Client: Which surface of the target does this nanobody cover? The target is an ABM domain-containing protein.

Target sequence: MTVPVVAIFVSKPGKEETLEQLFRGVIEKTHAEEGCIIYQLNRDSENPRRFVWTEEWESRDLLQKHLQSAHIIHLFSELPKYIETSDVMVLDKLAGGQAK

Starting nanobody: QVQLVESGGGLVQPGGSLRLSCAASGFGSGFFLGYTLGWFRQAPGQGLEAVAAIIGATGTTYYADSVKGRFTISRDNSKNTLYLQMNSLRAEDTAVYYCAASRNILPENIGSVDYWGQGTLVTVSS

The two are predicted to dock like this:
Amino acid sequence: MTVPVVAIFVSKPGKEETLEQLFRGVIEKTHAEEGCIIYQLNRDSENPRRFVWTEEWESRDLLQKHLQSAHIIHLFSELPKYIETSDVMVLDKLAGGQAK
Amino acid sequence: QVQLVESGGGLVQPGGSLRLSCAASGFGSGFFLGYTLGWFRQAPGQGLEAVAAIIGATGTTYYADSVKGRFTISRDNSKNTLYLQMNSLRAEDTAVYYCAASRNILPENIGSVDYWGQGTLVTVSS
Repeated sequence: MTVPVVAIFVSKPGKEETLEQLFRGVIEKTHAEEGCIIYQLNRDSENPRRFVWTEEWESRDLLQKHLQSAHIIHLFSELPKYIETSDVMVLDKLAGGQAK
Repeated sequence: QVQLVESGGGLVQPGGSLRLSCAASGFGSGFFLGYTLGWFRQAPGQGLEAVAAIIGATGTTYYADSVKGRFTISRDNSKNTLYLQMNSLRAEDTAVYYCAASRNILPENIGSVDYWGQGTLVTVSS
């Protein structure tokens, strides 16, 4: 069963644009990884500082490989400069999925 | 449901070593992948001090200046276990040591800890 992930990051005030560019910098490499099904960067439409990743991975092992990749290790090393909070949720599917 | 249980505390002489373990249970799938894991300590009459932290997914580590070069944090994701190797122990290291887990990757922020262990006492004296 595939693995959904929601990761929430709130930027420090005034760091929204820099944080967005940092996040954008990992998307292409992540899409090229084995097991990446969905890797989507979103922003709360009512709070420009709150960024939300919605992700789906083929397995926990492939998600773990992604999280240990050079581009993600680098990203996480930079995040404390730009974020005030984070919440990374690795989820279990209960119900739903694609429509139709 | 989530439980963190420390072990390995005890009495040790100055200059000695101890290894603390923290066994984790009750986490859902992707154990440790969404958490920063850490060790805090509280000496008699003192507040909580962050000692060391590790981002579970990436292995990135952080240490308090007071323990750099002497303590090493590590984890084994396959065993759901966090470790603190403490070398060159000093009387000042005497404290109750707590294992902690937080979804926040800012390990110095005590107010963001989601789960605490019960603590294990480390006493450094002759």

Consultant: It covers a helical stretch and the neighbouring strand. From the binder's CDR1, S29 hydrogen-bonds to target R60, and L33 lies against target Q64 and L67. CDR2 meets a hydrophobic patch formed by target L67, I73 and F76, while CDR3 reaches from target L79 and P80 to the strand around S86 and D87. Numbering runs sequentially along each chain, without an antibody scheme. All the structures and effects here are computed predictions, judged at the binding interface, and none is measured.

Client: What does the first step, G34A in the binder, do?

Consultant: It is predicted to be harmful. Binder G34 only grazes target V88 and V90, and with alanine the nanobody has no reliable placement, so the contacts do not explain the loss. The starting design remains the parent sequence, the best so far, on which each step is made.

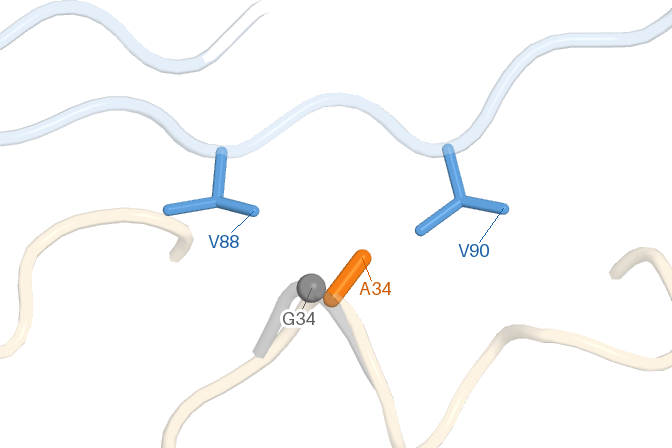
Binder mutation G34A is shown near target V88 and V90, with the old side chain gray, the new one orange and target residues blue. These views use one predicted model apiece and draw its polar contacts as dashes; the text counts only contacts that most of the models share.

Client: What about S29P together with T58E?

Consultant: The pair comes out far behind in the prediction, with no dependable pose. Proline removes the hydroxyl from a residue that hydrogen-bonds to target R60, and glutamate brings a charge to where threonine rests on target I73 and F76. Either could be responsible.

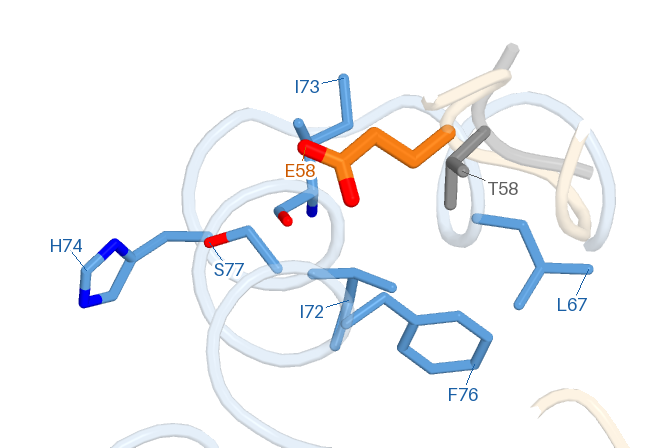
Binder T58E, with the variant laid onto the earlier design's pose, is shown near target L67, I73 and F76.

Client: And T58I alone?

Consultant: That is predicted to be harmful, and the pose becomes uncertain. Isoleucine matches the greasy character of target I73 and F76, but it is larger than threonine, so space may be the limit.

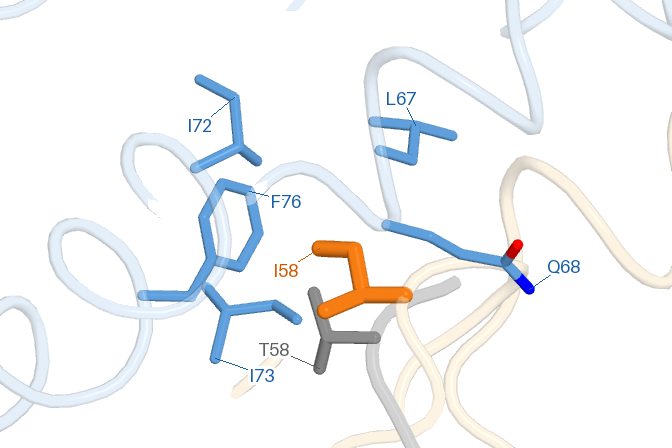
Binder T58I is shown with target L67, I73 and F76.

Client: How does N104S fare in CDR3?

Consultant: It is predicted to be harmless but no gain, so it is not kept. Serine hydrogen-bonds to target S86 as asparagine does. Elsewhere, binder I105 gains contact with target F76, while binder L33, R103 and L106 lose links to target L67, S86 and E84, respectively.

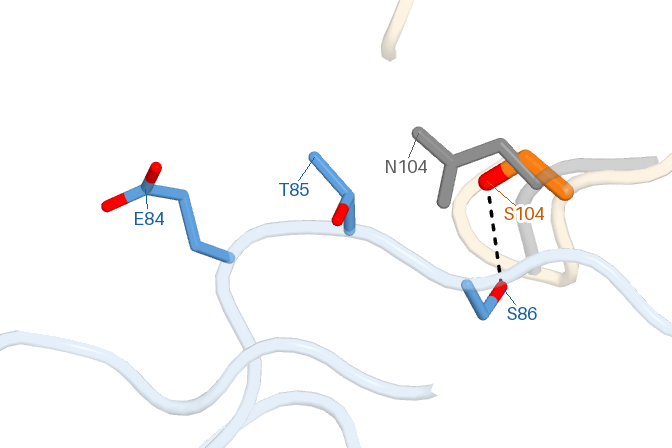
Binder N104S is shown beside target E84, T85 and S86.

Client: What happens with R103K?

Consultant: It comes out far behind in the prediction. Binder R103 forms a salt bridge with target D87 and hydrogen-bonds to the backbone of target V88. Lysine keeps the charge, yet the complex cannot be modelled with confidence, which suggests that arginine's broad, flat hydrogen-bonding group matters too.

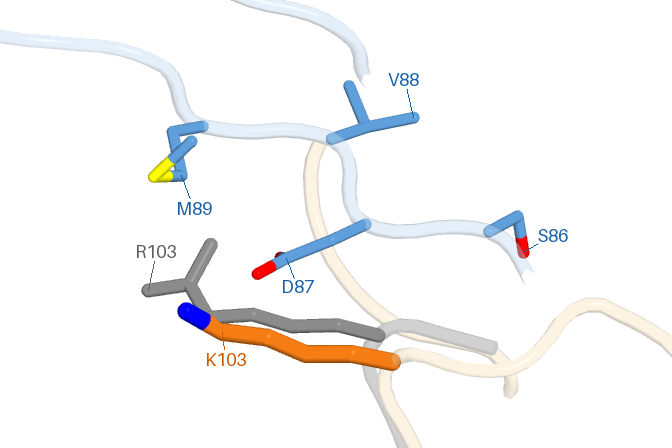
Binder R103K is shown with target S86, D87, V88 and M89.

Client: What about G34A with T58V?

Consultant: Together they are predicted to be helpful, and they give the new parent sequence. Binder A34 now sits against target V88, and V58 adds target L67 to the I73 and F76 that threonine touches. Binder L33 also reaches target R60, I105 reaches target F76, and the A57 backbone hydrogen-bonds to target Q68, although R103 loses its backbone bond to target S86.

Valine is about threonine's size, with a methyl in place of the hydroxyl, which plausibly suits a snug hydrophobic site. Since G34A alone falls behind, valine makes the difference in this setting, but its effect without A34 is unknown.

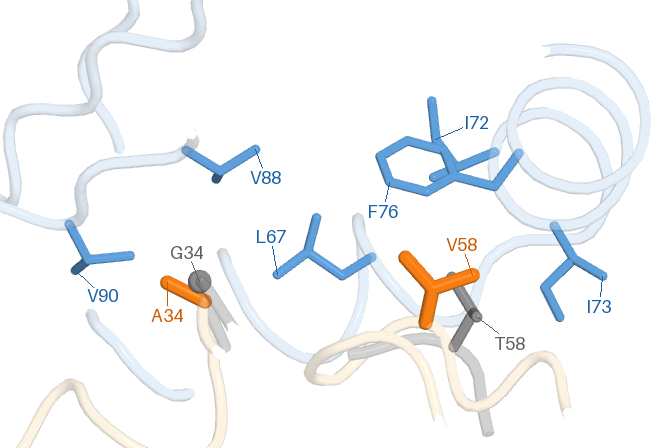
Binder T58V and G34A are shown with target L67, I73, F76, V88 and V90.

Client: And A57V with V58F?

Consultant: This step is predicted to be very harmful, leaving no trustworthy pose. In the parent sequence, A57 lies against target L67 and bonds to Q68, with V58 on the hydrophobic patch beside it. Enlarging both may crowd CDR2 off the helices, though their shares cannot be separated.

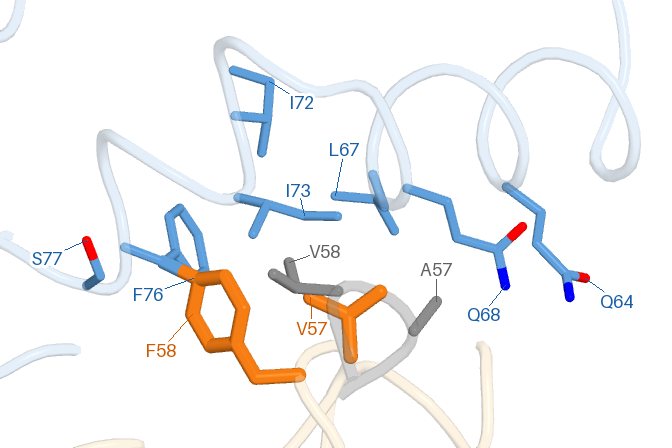
Binder A57V and V58F are shown with target L67, Q68, I73 and F76.

Client: What does V58M do?

Consultant: Methionine comes out far behind in the prediction. Valine's fit against target L67, I73 and F76 gives way to an uncertain placement. Even a flexible hydrophobic side chain seems too much here if it is long.

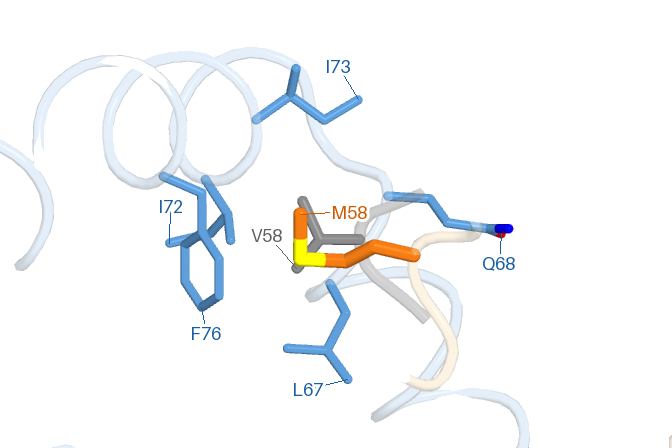
Binder V58M is shown among target L67, I73 and F76.

Client: How about L33G with L106V?

Consultant: They are predicted to be strongly harmful, and no convincing complex emerges. Binder L33 spans target R60, Q64, L67 and V90, while L106 covers target P80 and I83. Trimming both probably strips packing from separate parts of the interface, but neither mutation is isolated.

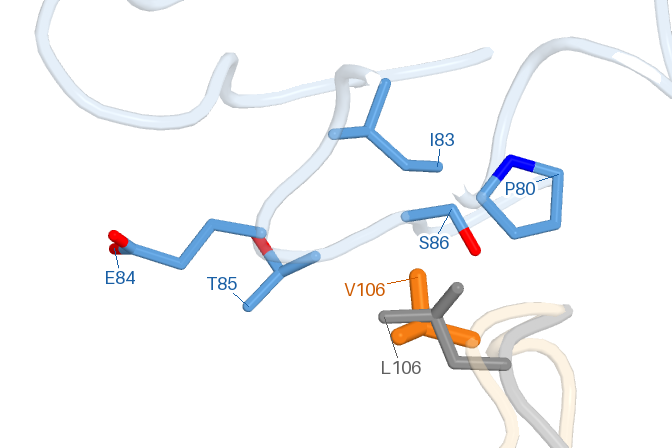
Binder L106V is shown near target P80, I83 and E84.

Client: And V58F with N104H?

Consultant: That combination falls far behind in the prediction, without a reliable pose. Histidine could disturb the hydrogen bond from binder N104 to target S86. Phenylalanine is also suspect, given how the other enlargements at binder position 58 fare.

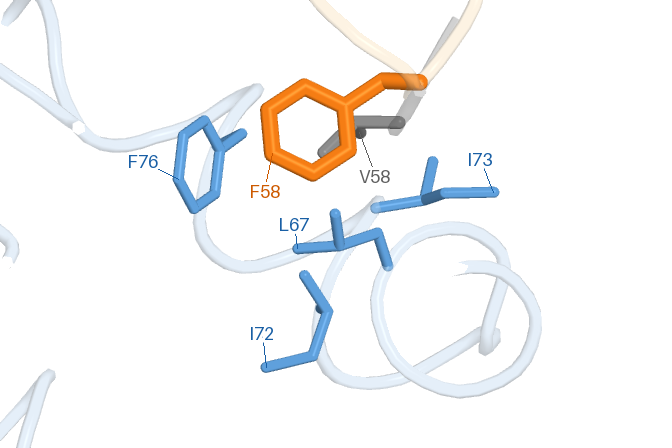
Binder V58F is shown with target L67, I72, I73 and F76.

Client: What comes of T60L?

Consultant: It comes out ahead in the prediction and joins the parent sequence. Binder T60 only brushes target I73 and F76, whereas leucine settles against both and against S77. Its longer nonpolar side chain appears to extend CDR2's cover of the hydrophobic patch.

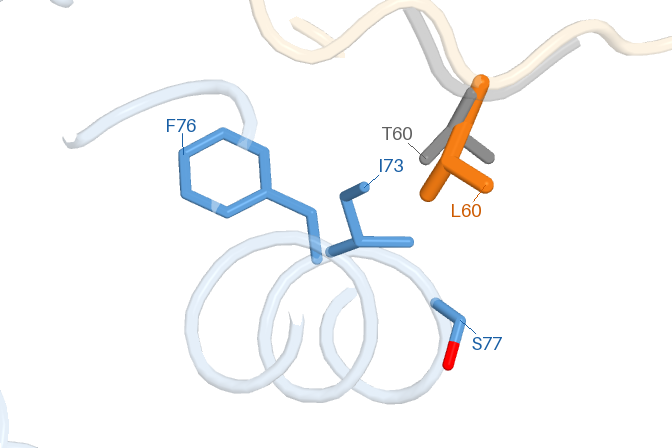
Binder T60L is shown beside target I73, F76 and S77.

Client: What about S102T with N104D?

Consultant: The pair is predicted to be helpful, and both are carried forward. Binder D104 keeps the hydrogen bond to target S86, adds one to that residue's backbone, and lies against T85 and S86. Binder N109 also gains a hydrogen bond to the backbone of target E84.

A carboxylate is a good acceptor for backbone NH and hydroxyl groups, so aspartate may suit this strand. Binder position 102 has no consistent target contact before or after, but threonine could shape the loop, so the credit stays with the pair.

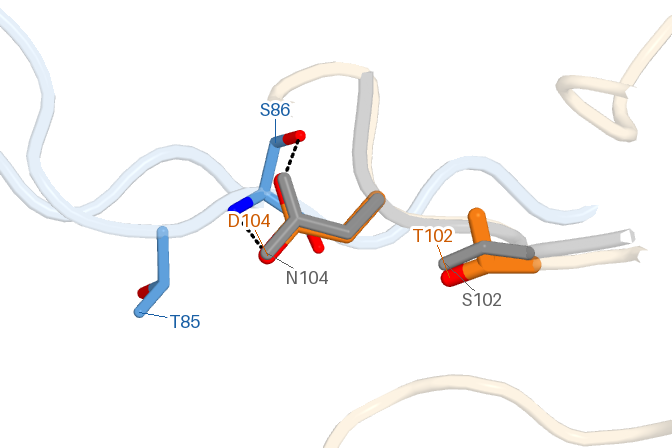
Binder N104D and S102T are shown with target T85 and S86.

Client: How do A34Y and L106F fare together?

Consultant: They come out far behind in the prediction. Binder Y34 touches target L63, L67 and V90 in place of alanine's V88, and binder L33 loses its packing against target R60. F106 meets the same target residues as leucine: P80, I83 and E84. Tyrosine may displace CDR1, or phenylalanine may fit less well despite having the same neighbours.

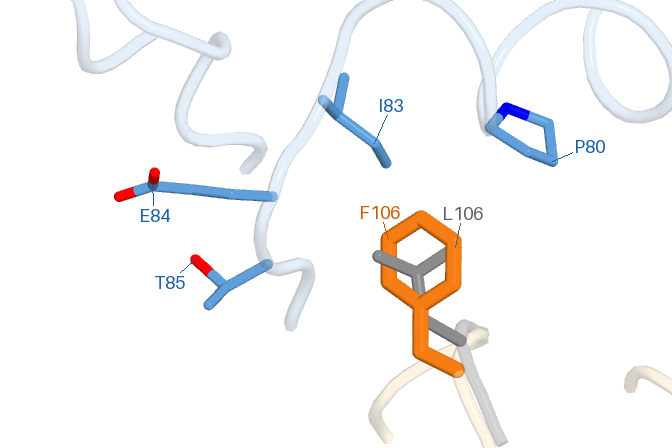
Binder L106F is shown with target P80, I83, E84 and T85.

Client: And V58Y with I105W?

Consultant: These are predicted to be very harmful, and the nanobody's position becomes unclear. Binder I105 nestles among target F76, L79 and I83 while its backbone hydrogen-bonds to target S86. Tryptophan may overfill that site, and tyrosine may do the same where V58 meets the helices.

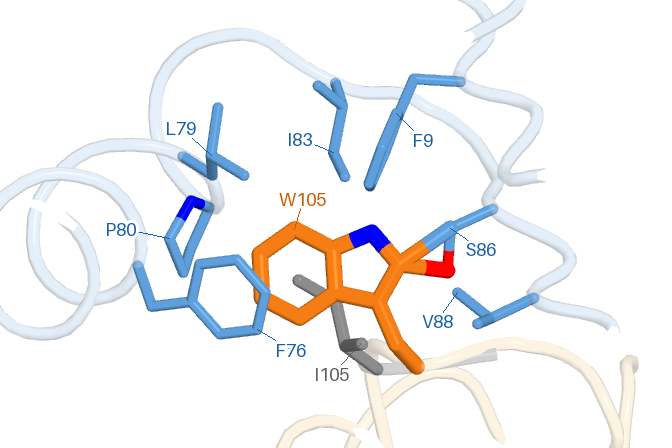
Binder I105W is shown among target F9, F76, L79, I83 and S86.

Client: What does F32Y change?

Consultant: It comes out about level in the prediction, and the parent sequence keeps F32. Neither ring makes lasting contact with the target, which probably explains why the added hydroxyl matters so little.

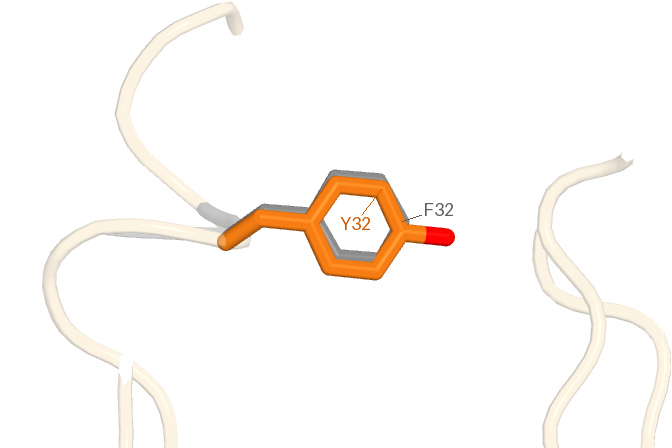
Binder F32Y is shown with no target residue close enough to be drawn.

Client: What about L60T with R103S?

Consultant: This step is predicted to be strongly harmful. Binder T60 gives up leucine's contacts with target I73, F76 and S77. S103 keeps the backbone pairing with target V88 and hydrogen-bonds to D87, but lacks arginine's salt bridge and its packing along target D87, V88 and M89. Binder S29, D104 and N109 also lose contacts with target R60, T85 and E84, respectively. Both mutations plausibly contribute.

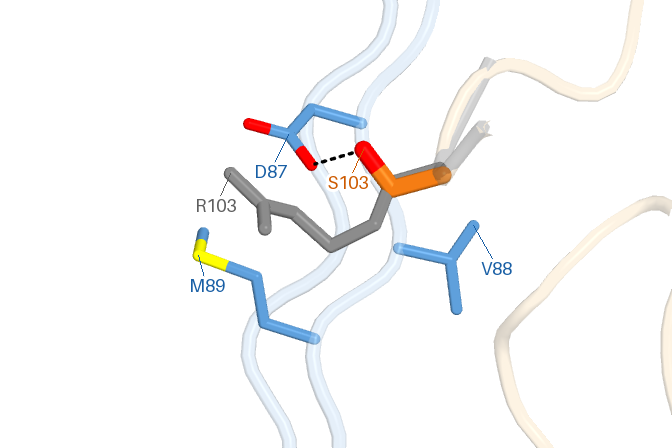
Binder R103S is shown beside target D87, V88 and M89.

Client: And V58T?

Consultant: It is predicted to be harmless, with no advantage, so V58 stays. Threonine retains target F76 but loses L67 and I73, and binder I55 loses its contact with F76. The contacts do not explain why this costs so little when valine matters in the earlier pairing with G34A. Perhaps binder L60 now covers enough of the patch that size counts for more than hydrophobicity at position 58.

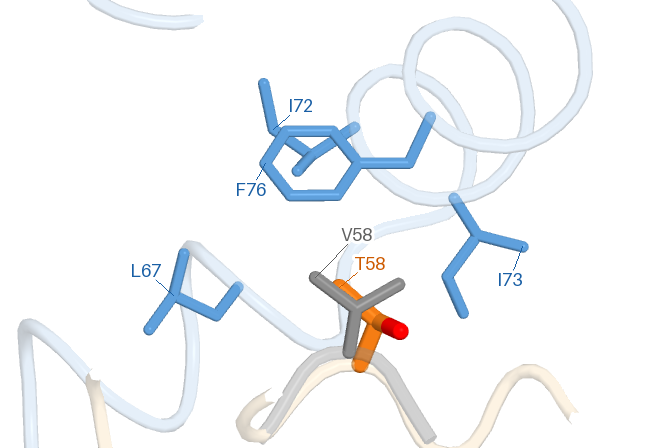
Binder V58T is shown with target L67, I72, I73 and F76.

Client: Which design is best overall?

Consultant: The one carrying G34A, T58V, T60L, S102T and N104D. It comes out far ahead of the start in the prediction, and its interface is modelled with confidence.

Final sequence: QVQLVESGGGLVQPGGSLRLSCAASGFGSGFFLAYTLGWFRQAPGQGLEAVAAIIGAVGLTYYADSVKGRFTISRDNSKNTLYLQMNSLRAEDTAVYYCAATRDILPENIGSVDYWGQGTLVTVSS

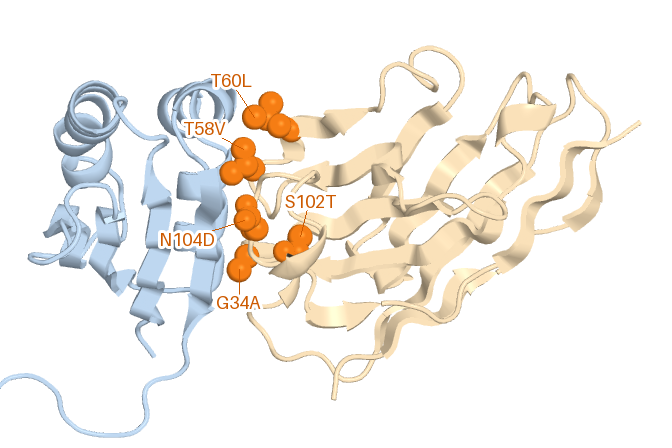
The whole final complex is shown with the target pale blue, the binder pale orange and the side chains that differ from the start as orange spheres.

Client: So what does this target want from a binder?

Consultant: On the helices, the predictions favor a compact valine or threonine at binder position 58, with leucine at 60 reaching target I73, F76 and S77. Along the strand, they favor arginine at binder position 103 opposite target D87, and a small hydrogen-bonding residue at 104 for target S86, with aspartate alongside T102 doing best. Binder L33, I105 and L106 supply the surrounding aliphatic packing, while positions 34 and 57 stay small, with A34 favored only in combination.

They disfavor anything longer or bulkier than valine at binder position 58, and even lysine in place of R103. Large aromatics at binder positions 34, 105 and 106, and shortened side chains at 33 and 106, also look best avoided, though that evidence comes only from paired mutations.